Side-chain changes in an antibody against a helix-turn-helix domain-containing protein

The target is a helix-turn-helix domain-containing protein, and the sequence used here may be one domain of it: MRMTYEKSTDSAYIYFSKEKNNKIVKTISLNDDMTFNADIDENGNVIGIEILDFKETYGYIPKNIQVESLNDADSLKVYTPAEVAKILKVNSDTVRRYIRTGKIRASRVGKTYRITQKNIEEFLNSTLVK

The binder is an antibody Fv, a heavy chain (HC) paired with a light chain (LC), which started as: VH: EVHLVESGGGLVQPGRSLRLSCAASGFTSRSDWMHWVRQAPGKGLEWVSDINYSGSSIGYADSVKGRFTVSRDNAKNSLYLQMNSLRGEDTAIYYCAKSTTRTRLKYRGPMNVWGQGTTVTVSS VL: DIQMTQSPILLSASVGDRVTITCRASQSIGYKLNWYQQRTNGSPRLLIYAADNLMSGVPSRFSGSGSGTDFTLTINSLQPDDEADYYCQQDYSETSTTFGAGTRLEIK

Predicted structure:
């Protein structure tokens, strides 16, 4: 995914497709002023978004797009039961019991458990005192 | 919201000239095309001329080439049509219209904003 | 220039009817066909763009279809306010744009 900005026309474009020769068969406007447009290929996929009057609308020129992984990095970070025990301030045997009883979701890798950050968060949310 | 207001219509003798104006408010798009579309009494819509934001692309209907000149002043958000050598068949309501189109494609786009029109009558 | 042939020229129908207006381009224009409504003494209004996309505020009883050379505007459950002239327009050409000759829709 890449973004371009053309200063002479104040237009930005976000490319979703990796292919250079994508054919646009149809453009659909997302607003009545037709300044926010989706390009569609022959398969019905949105392959790009055009944003006209970008600086006029938003007051700045587009800069680098930052991609934030909201849950993926935390979901991919894995802990052992001992590490989770330190986080939760409990004994590691307690964490293993929570895994066996289904209170904490975990994956078995070999003879050990792996717990994701998301699994820990789901446990904490499910045990909230009301 | 964008608004277009045409002016400059009137009664004029054949062979004379008129200059139409269209004042735009509420938009500053660099991707727009502005259009003149006319409608003779009891007839359909006829595209007359258009111009993109920069003035690098200009179109004319064959019926007006050499007689009409379109221009725009982006600082004033205004579109103009200089009509020379007027004929009876130029009698019509003249509409100003705007479309917004892709900067990467030279299509005119749908005309999503229209003025109320100004009447030009060419009669002896 | 791309010629746009619109039919019928005149259409008379009753409230509640389903009506169909057709537009044919002299060459393929893909989906680059727009439909406009013009009521008596009114300015044209964009109804549908890119063959089948309704503008905001247009009743859902209006629909468009087609691609290439043959296009259709359909009005389901005709209402009194739908009495108007209807125009198709191609925006495919890089050098010009053209309207169909129009269809007058009269309500009996």
């Amino acid at each position: 995914m890449r973004m371009t900005y053309e200063k002479s026309t104040d237009s930005a474009y976000i490319y979703f497709s990796k292919e250079k020769n994508n054919k646009i068969v149809k453009t659909i406007s997302l607003n009545d002023d037709m300044t926010f447009n989706a390009d569609i290929d022959e398969n019905g996929n949105v392959i790009g978004i055009e944003i006209l009057d970008f600086k006029e609308t938003y007051g700045y020129i587009p800069k680098n797009i930052q991609v934030e992984s909201l849950n993926d990095a935390d979901s991919l970070k894995v802990y052992t039961p001992a590490e989770v025990a330190k986080i939760l301030k409990v004994n590691s045997d307690t964490v293993r019991r929570y895994i066996r009883t289904g209170k904490i979701r975990a994956s078995r890798v070999g003879k050990t458990y792996r717990i994701t950050q998301k699994n820990i968060e789901e446990f904490l949310n499910s045990t909230l005192v009301k | 919201e964008v608004h277009l207001v045409e002016s400059g219509g009137g009664l004029v003798q054949p062979g004379r000239s008129l200059r139409l104006s269209c004042a735009a408010s509420g938009f500053t798009s660099r991707s727009d095309w502005m259009h003149w579309v006319r409608q003779a009494p009891g007839k359909g819509l006829e595209w007359v001329s258009d111009i993109n934001y920069s003035g690098s692309s200009i179109g004319y209907a064959d019926s007006v080439k050499g007689r009409f000149t379109v221009s725009r002043d982006n600082a004033k958000n205004s579109l103009y049509l200089q009509m020379n050598s007027l004929r009876g068949e130029d009698t019509a309501i003249y509409y100003c219209a705007k479309s917004t189109t892709r900067t990467r494609l030279k299509y005119r786009g749908p005309m999503n904003v229209w003025g109320q029109g100004t009447t030009v009558t060419v009669s002896s | 220039d791309i010629q746009m042939t619109q039919s019928p020229i005149l259409l008379s129908a009753s409230v509640g009817d389903r009506v169909t207006i057709t537009c044919r381009a002299s060459q393929s224009i893909g989906y680059k066909l727009n439909w406009y409504q013009q009521r008596t003494n009114g300015s044209p209004r964009l109804l549908i763009y890119a063959a089948d996309n309704l503008m905001s505020g247009v009743p859902s009883r209006f629909s468009g279809s087609g691609s290439g050379t043959d296009f259709t505007l359909t009005i389901n459950s005709l209402q009194p306010d739908d009495e108007a002239d209807y125009y198709c327009q191609q925006d495919y050409s890089e050098t010009s744009t053209t309207f169909g000759a129009g269809t007058r829709l009269e309500i009996k």

Residues are numbered sequentially along each chain. The binder sat mainly on strands and loops of the target, with one helical residue, E56, at the edge. This surface is mixed. It carries acidic residues (D10, D32, D33, D39, E50, D53, E56), a basic stretch around K26, and nonpolar side chains such as I24, V25, M34 and L52. In the starting model, HC R102 formed salt bridges with target D39 and E50, LC D52 formed one with target K26, and LC Y49 lay against target I28, S29 and M34. All the structures here were modelled, and every shift in binding was likewise a computed estimate, not a laboratory result.

The first step was the replacement T100K in the third HC loop. Predicted affinity rose, and K100 entered the running best. T100 had only touched target M34. K100 kept that contact, reached T35 and L52 as well, and formed a salt bridge with D53. A likely reason is that a long, positively charged side chain suits a spot beside an acidic residue.

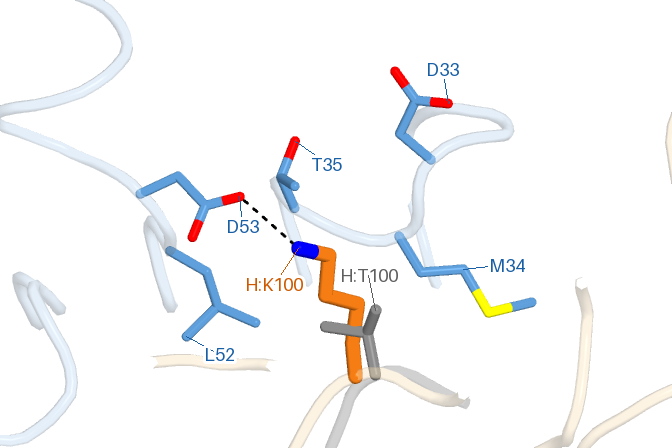
HC T100K, with the old side chain in gray, the new one in orange and target residues D33, M34, T35, L52 and D53 in blue. Throughout, dashed lines are the polar contacts of just the one model drawn; some don't hold up in repeat predictions, and the text doesn't count them.

The next step, Y31F, was in the first LC loop. Its predicted effect was positive, so F31 was carried forward together with K100. Y31 had rested on target K26, whereas F31 touched I24, V25, K26 and T27. The ring stayed and only the hydroxyl went, which suggests that a purely nonpolar aromatic side chain fits this partly greasy patch better.

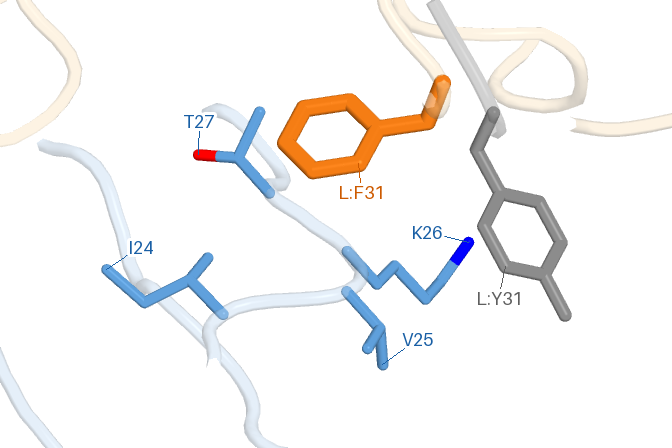
LC Y31F beside target residues I24, V25, K26 and T27.

Then came D52N in the second LC loop. Computed binding was essentially unchanged, and D52 was kept. D52 had formed a salt bridge with target K26. N52, similar in size but uncharged, made little contact with that lysine, and the neighboring LC N53 lost its hydrogen bond to K26. The contacts alone would suggest a penalty, and they do not explain why none was predicted.

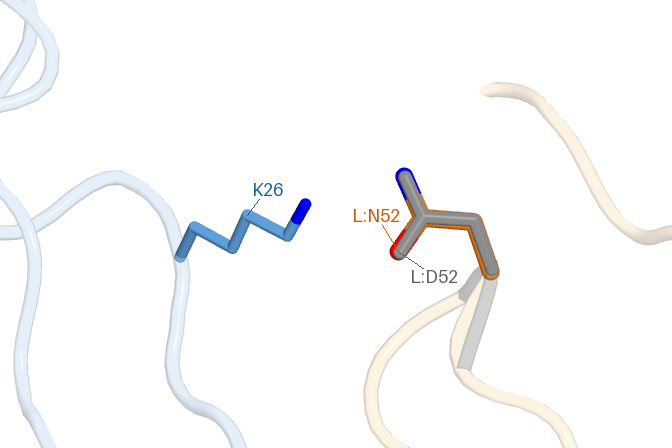
LC D52N beside target residue K26.

M55Y, also in the second LC loop, ranked level with the running best, so M55 stayed. M55 had packed against target M34. Y55 kept that contact and added a hydrogen bond to the backbone of D32, while the neighboring LC S56 also gained contacts with D32. The extra polar contact apparently brought no net benefit in the prediction.

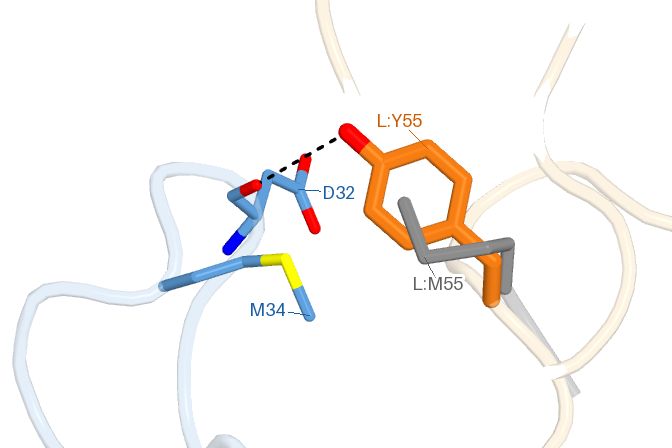
LC M55Y beside target residues D32 and M34.

The following step returned to LC position 31 with F31E. This replacement was expected to reduce affinity by a large margin, and F31 was retained. F31 had touched target I24, V25, K26 and T27; E31 touched only K26, though it formed a salt bridge with it. One charge pair probably could not make up for the lost nonpolar contact. Elsewhere, HC L105 also lost its contact with T27.

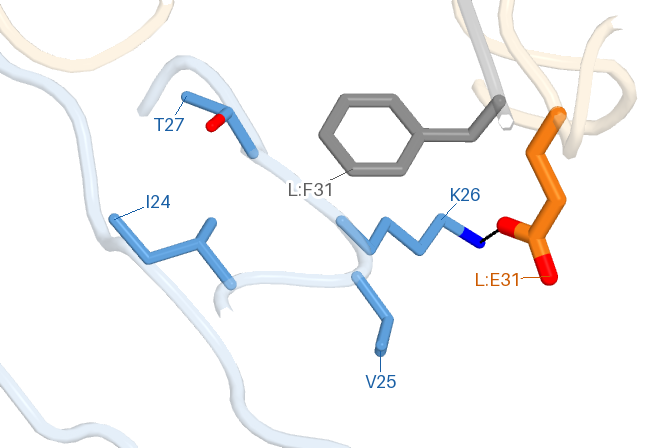
LC F31E beside target residues I24, V25, K26 and T27.

Two HC replacements were then made together, S29R/N112I, the first in the first loop and the second in the third loop. The pair ranked higher than the running best, and both were carried forward. S29 had made a hydrogen bond to target D53; R29 instead packed against D53 and E56 and formed a salt bridge with E56. N112 had touched M34, and I112 touched both D33 and M34. Added positive charge near acidic residues and a more nonpolar side chain near a methionine are both plausible contributors, but this step cannot divide the credit between them.

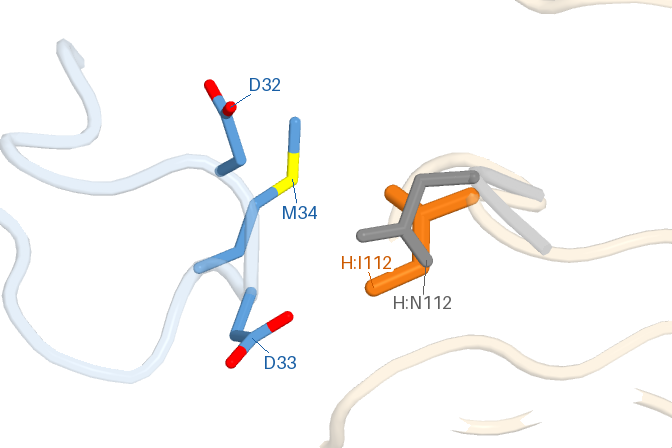
HC N112I, one of the two replacements in S29R/N112I, beside target residues D32, D33 and M34.

With R29 and I112 in place, LC M55Y was tried again. Predicted affinity once more held steady, and M55 remained. As before, Y55 packed on target M34 and made a hydrogen bond to the backbone of D32, this time also packing on D32 itself. The changed background did not alter the picture: the larger, more polar ring was accommodated without a predicted gain.

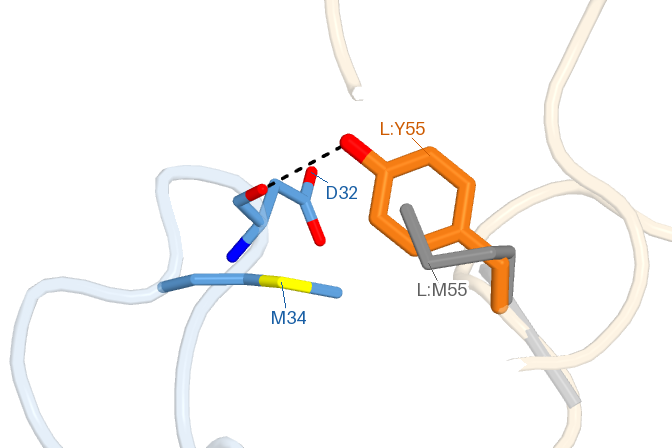
LC M55Y, in the updated background, beside target residues D32 and M34.

The next replacement was T101F in the third HC loop. It made no meaningful difference to computed binding, so T101 was kept. T101 had packed on target T9, while F101 sat only loosely near T9 and L52, and the neighboring K100 lost its contact with M34. A large aromatic ring may offer little where it finds no close nonpolar partner.

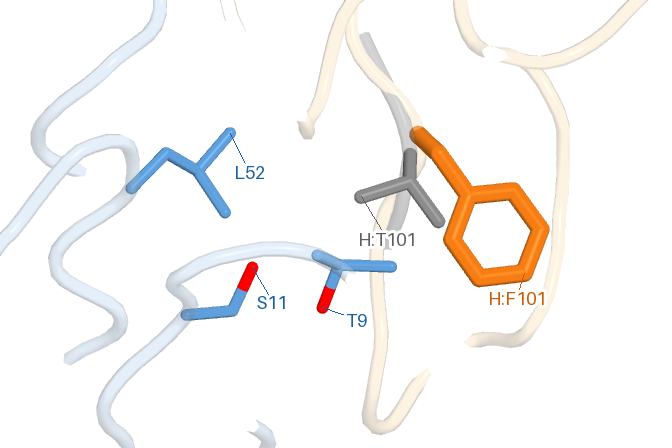
HC T101F beside target residues T9, S11 and L52.

LC position 31 was then revisited with F31Y, which restored the original residue in the newer background. Predicted affinity fell, and F31 stayed. F31 had touched target I24, V25, K26 and T27, but Y31 touched only K26. HC R102 also lost its salt bridge with D39 and its hydrogen bond to T27. The result agrees with the earlier Y31F step, again suggesting that the hydroxyl is unwelcome here.

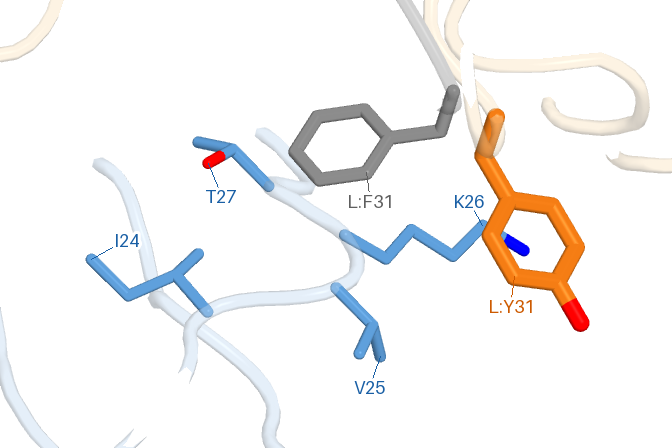
LC F31Y beside target residues I24, V25, K26 and T27.

R30L, in the first HC loop, left the predicted affinity about where it was, and R30 was not replaced. R30 had made a hydrogen bond to the backbone of target K7 and packed on S8, T9 and D10. L30 kept only the packing on T9 and D10. The lost hydrogen bond therefore seems not to be essential by itself, at least when a nonpolar side chain of fair size takes its place.

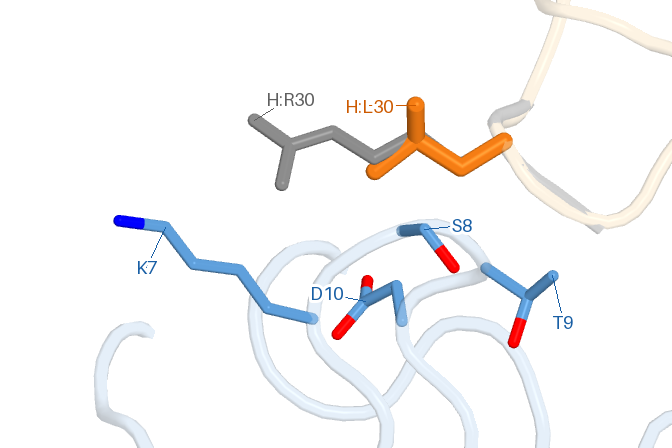
HC R30L beside target residues K7, S8, T9 and D10.

Next, R29W tested the recently introduced HC arginine. The predicted effect was strongly negative, and R29 was kept. W29 still packed on target D53 and E56, but the salt bridge with E56 was gone. Since bulk and contact remained while the charge did not, the positive charge is probably what matters at this acidic edge. The neighboring R30 also lost its hydrogen bond to the backbone of K7.

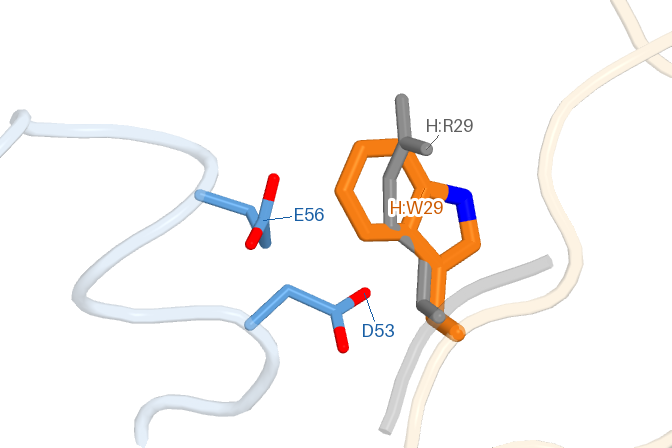
HC R29W beside target residues D53 and E56.

R30E followed, reversing the charge at HC position 30. It ranked far lower than the running best, and R30 was retained. E30 lost the hydrogen bond to the backbone of target K7 and still packed on T9 and D10, which placed its negative charge close to that of D10. Repulsion between the two is a likely cause, in keeping with the neutral L30 having been tolerated.

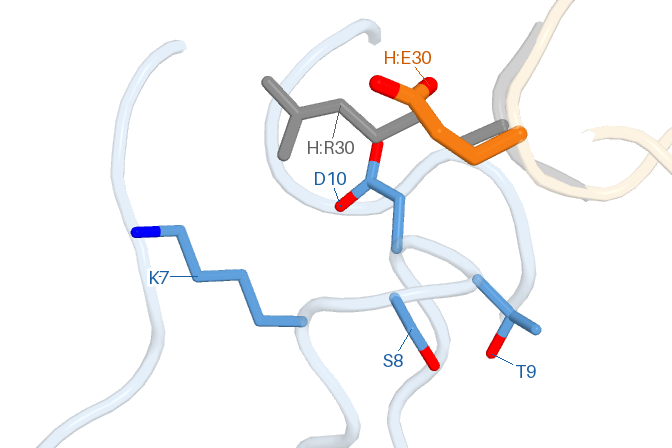
HC R30E beside target residues K7, S8, T9 and D10.

The third HC loop then received a double replacement, T101F/T103K. Computed binding neither rose nor fell appreciably, and both threonines stayed. F101 again made only slight contact, now near target E50 and L52. T103 had bonded to E50 through both its backbone and its side chain; K103 kept the backbone hydrogen bond and formed a salt bridge with E6. That new charge pair may have been offset by what was lost, including the side-chain bond to E50.

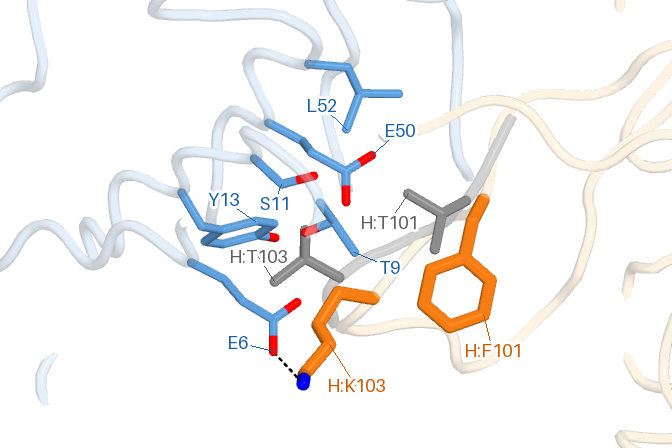
HC T101F/T103K beside target residues E6, T9, S11, Y13, E50 and L52.

Another double replacement, R30T/S31A, was made in the first HC loop. It was expected to reduce affinity severely, so R30 and S31 were kept. T30 made hydrogen bonds to the backbone of target T9 and D10 but lost contact with K7 and S8. A31 still packed on L52 but no longer had the hydrogen bond that S31 made to D53. Shorter, less polar side chains may have given up too much here, though the two effects cannot be separated.

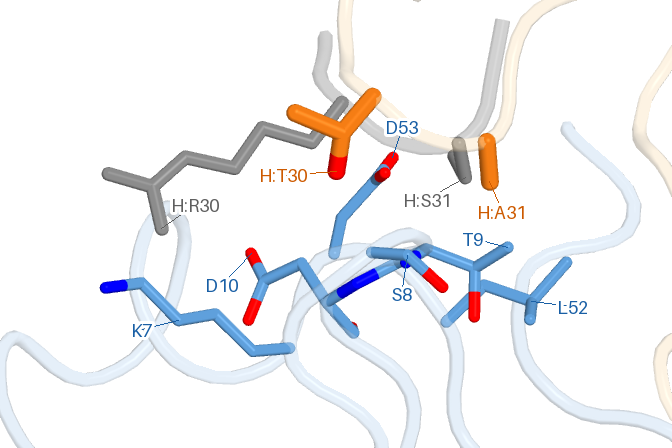
HC R30T/S31A beside target residues K7, S8, T9, D10, L52 and D53.

The overall best design was therefore the one carrying HC T100K, LC Y31F and HC S29R/N112I. It was predicted to bind far more strongly than the start, with moderate confidence in its modelled interface: VH: EVHLVESGGGLVQPGRSLRLSCAASGFTRRSDWMHWVRQAPGKGLEWVSDINYSGSSIGYADSVKGRFTVSRDNAKNSLYLQMNSLRGEDTAIYYCAKSKTRTRLKYRGPMIVWGQGTTVTVSS VL: DIQMTQSPILLSASVGDRVTITCRASQSIGFKLNWYQQRTNGSPRLLIYAADNLMSGVPSRFSGSGSGTDFTLTINSLQPDDEADYYCQQDYSETSTTFGAGTRLEIK

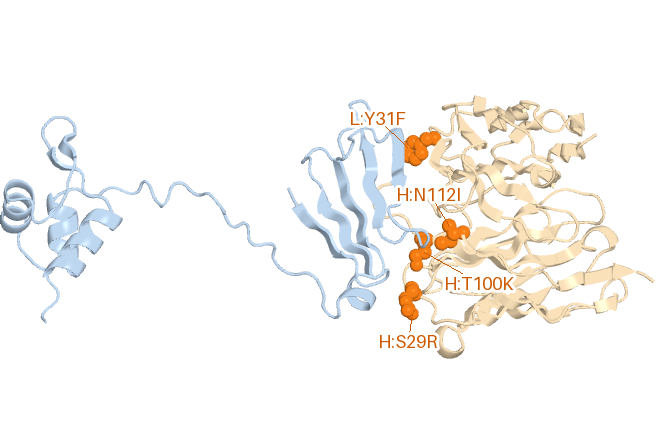
The whole final complex, with the target in pale blue, the binder in pale orange and the side chains that differ from the start as orange spheres.

For this target, the predictions favor positive charge on the heavy chain facing the acidic residues. Lysine at HC 100 suits D53, and arginine at HC 29 suits E56, where tryptophan was a poor substitute. At HC 30, arginine or leucine was acceptable, but glutamate beside D10 is to be avoided. The threonine there was tested only alongside S31A, so its own effect is unknown. LC 31 calls for phenylalanine against I24, V25, K26 and T27; the tyrosine hydroxyl was unfavorable, and glutamate's charge much more so. Isoleucine at HC 112 is reasonable near M34, although its benefit was never separated from that of R29.

Other positions appear more forgiving. LC 52 tolerated the loss of its charge, LC 55 accepted methionine or tyrosine, and HC 101 gained nothing from phenylalanine. HC R102 and R104 made several contacts in the final model, including the R102 salt bridges with D39 and E50, but neither was replaced, so keeping them is a cautious choice and not a tested rule. Overall, the predictions favor matching charge to the acidic edge and keeping the patch around I24 and V25 nonpolar, over simply adding bulk or one more polar contact.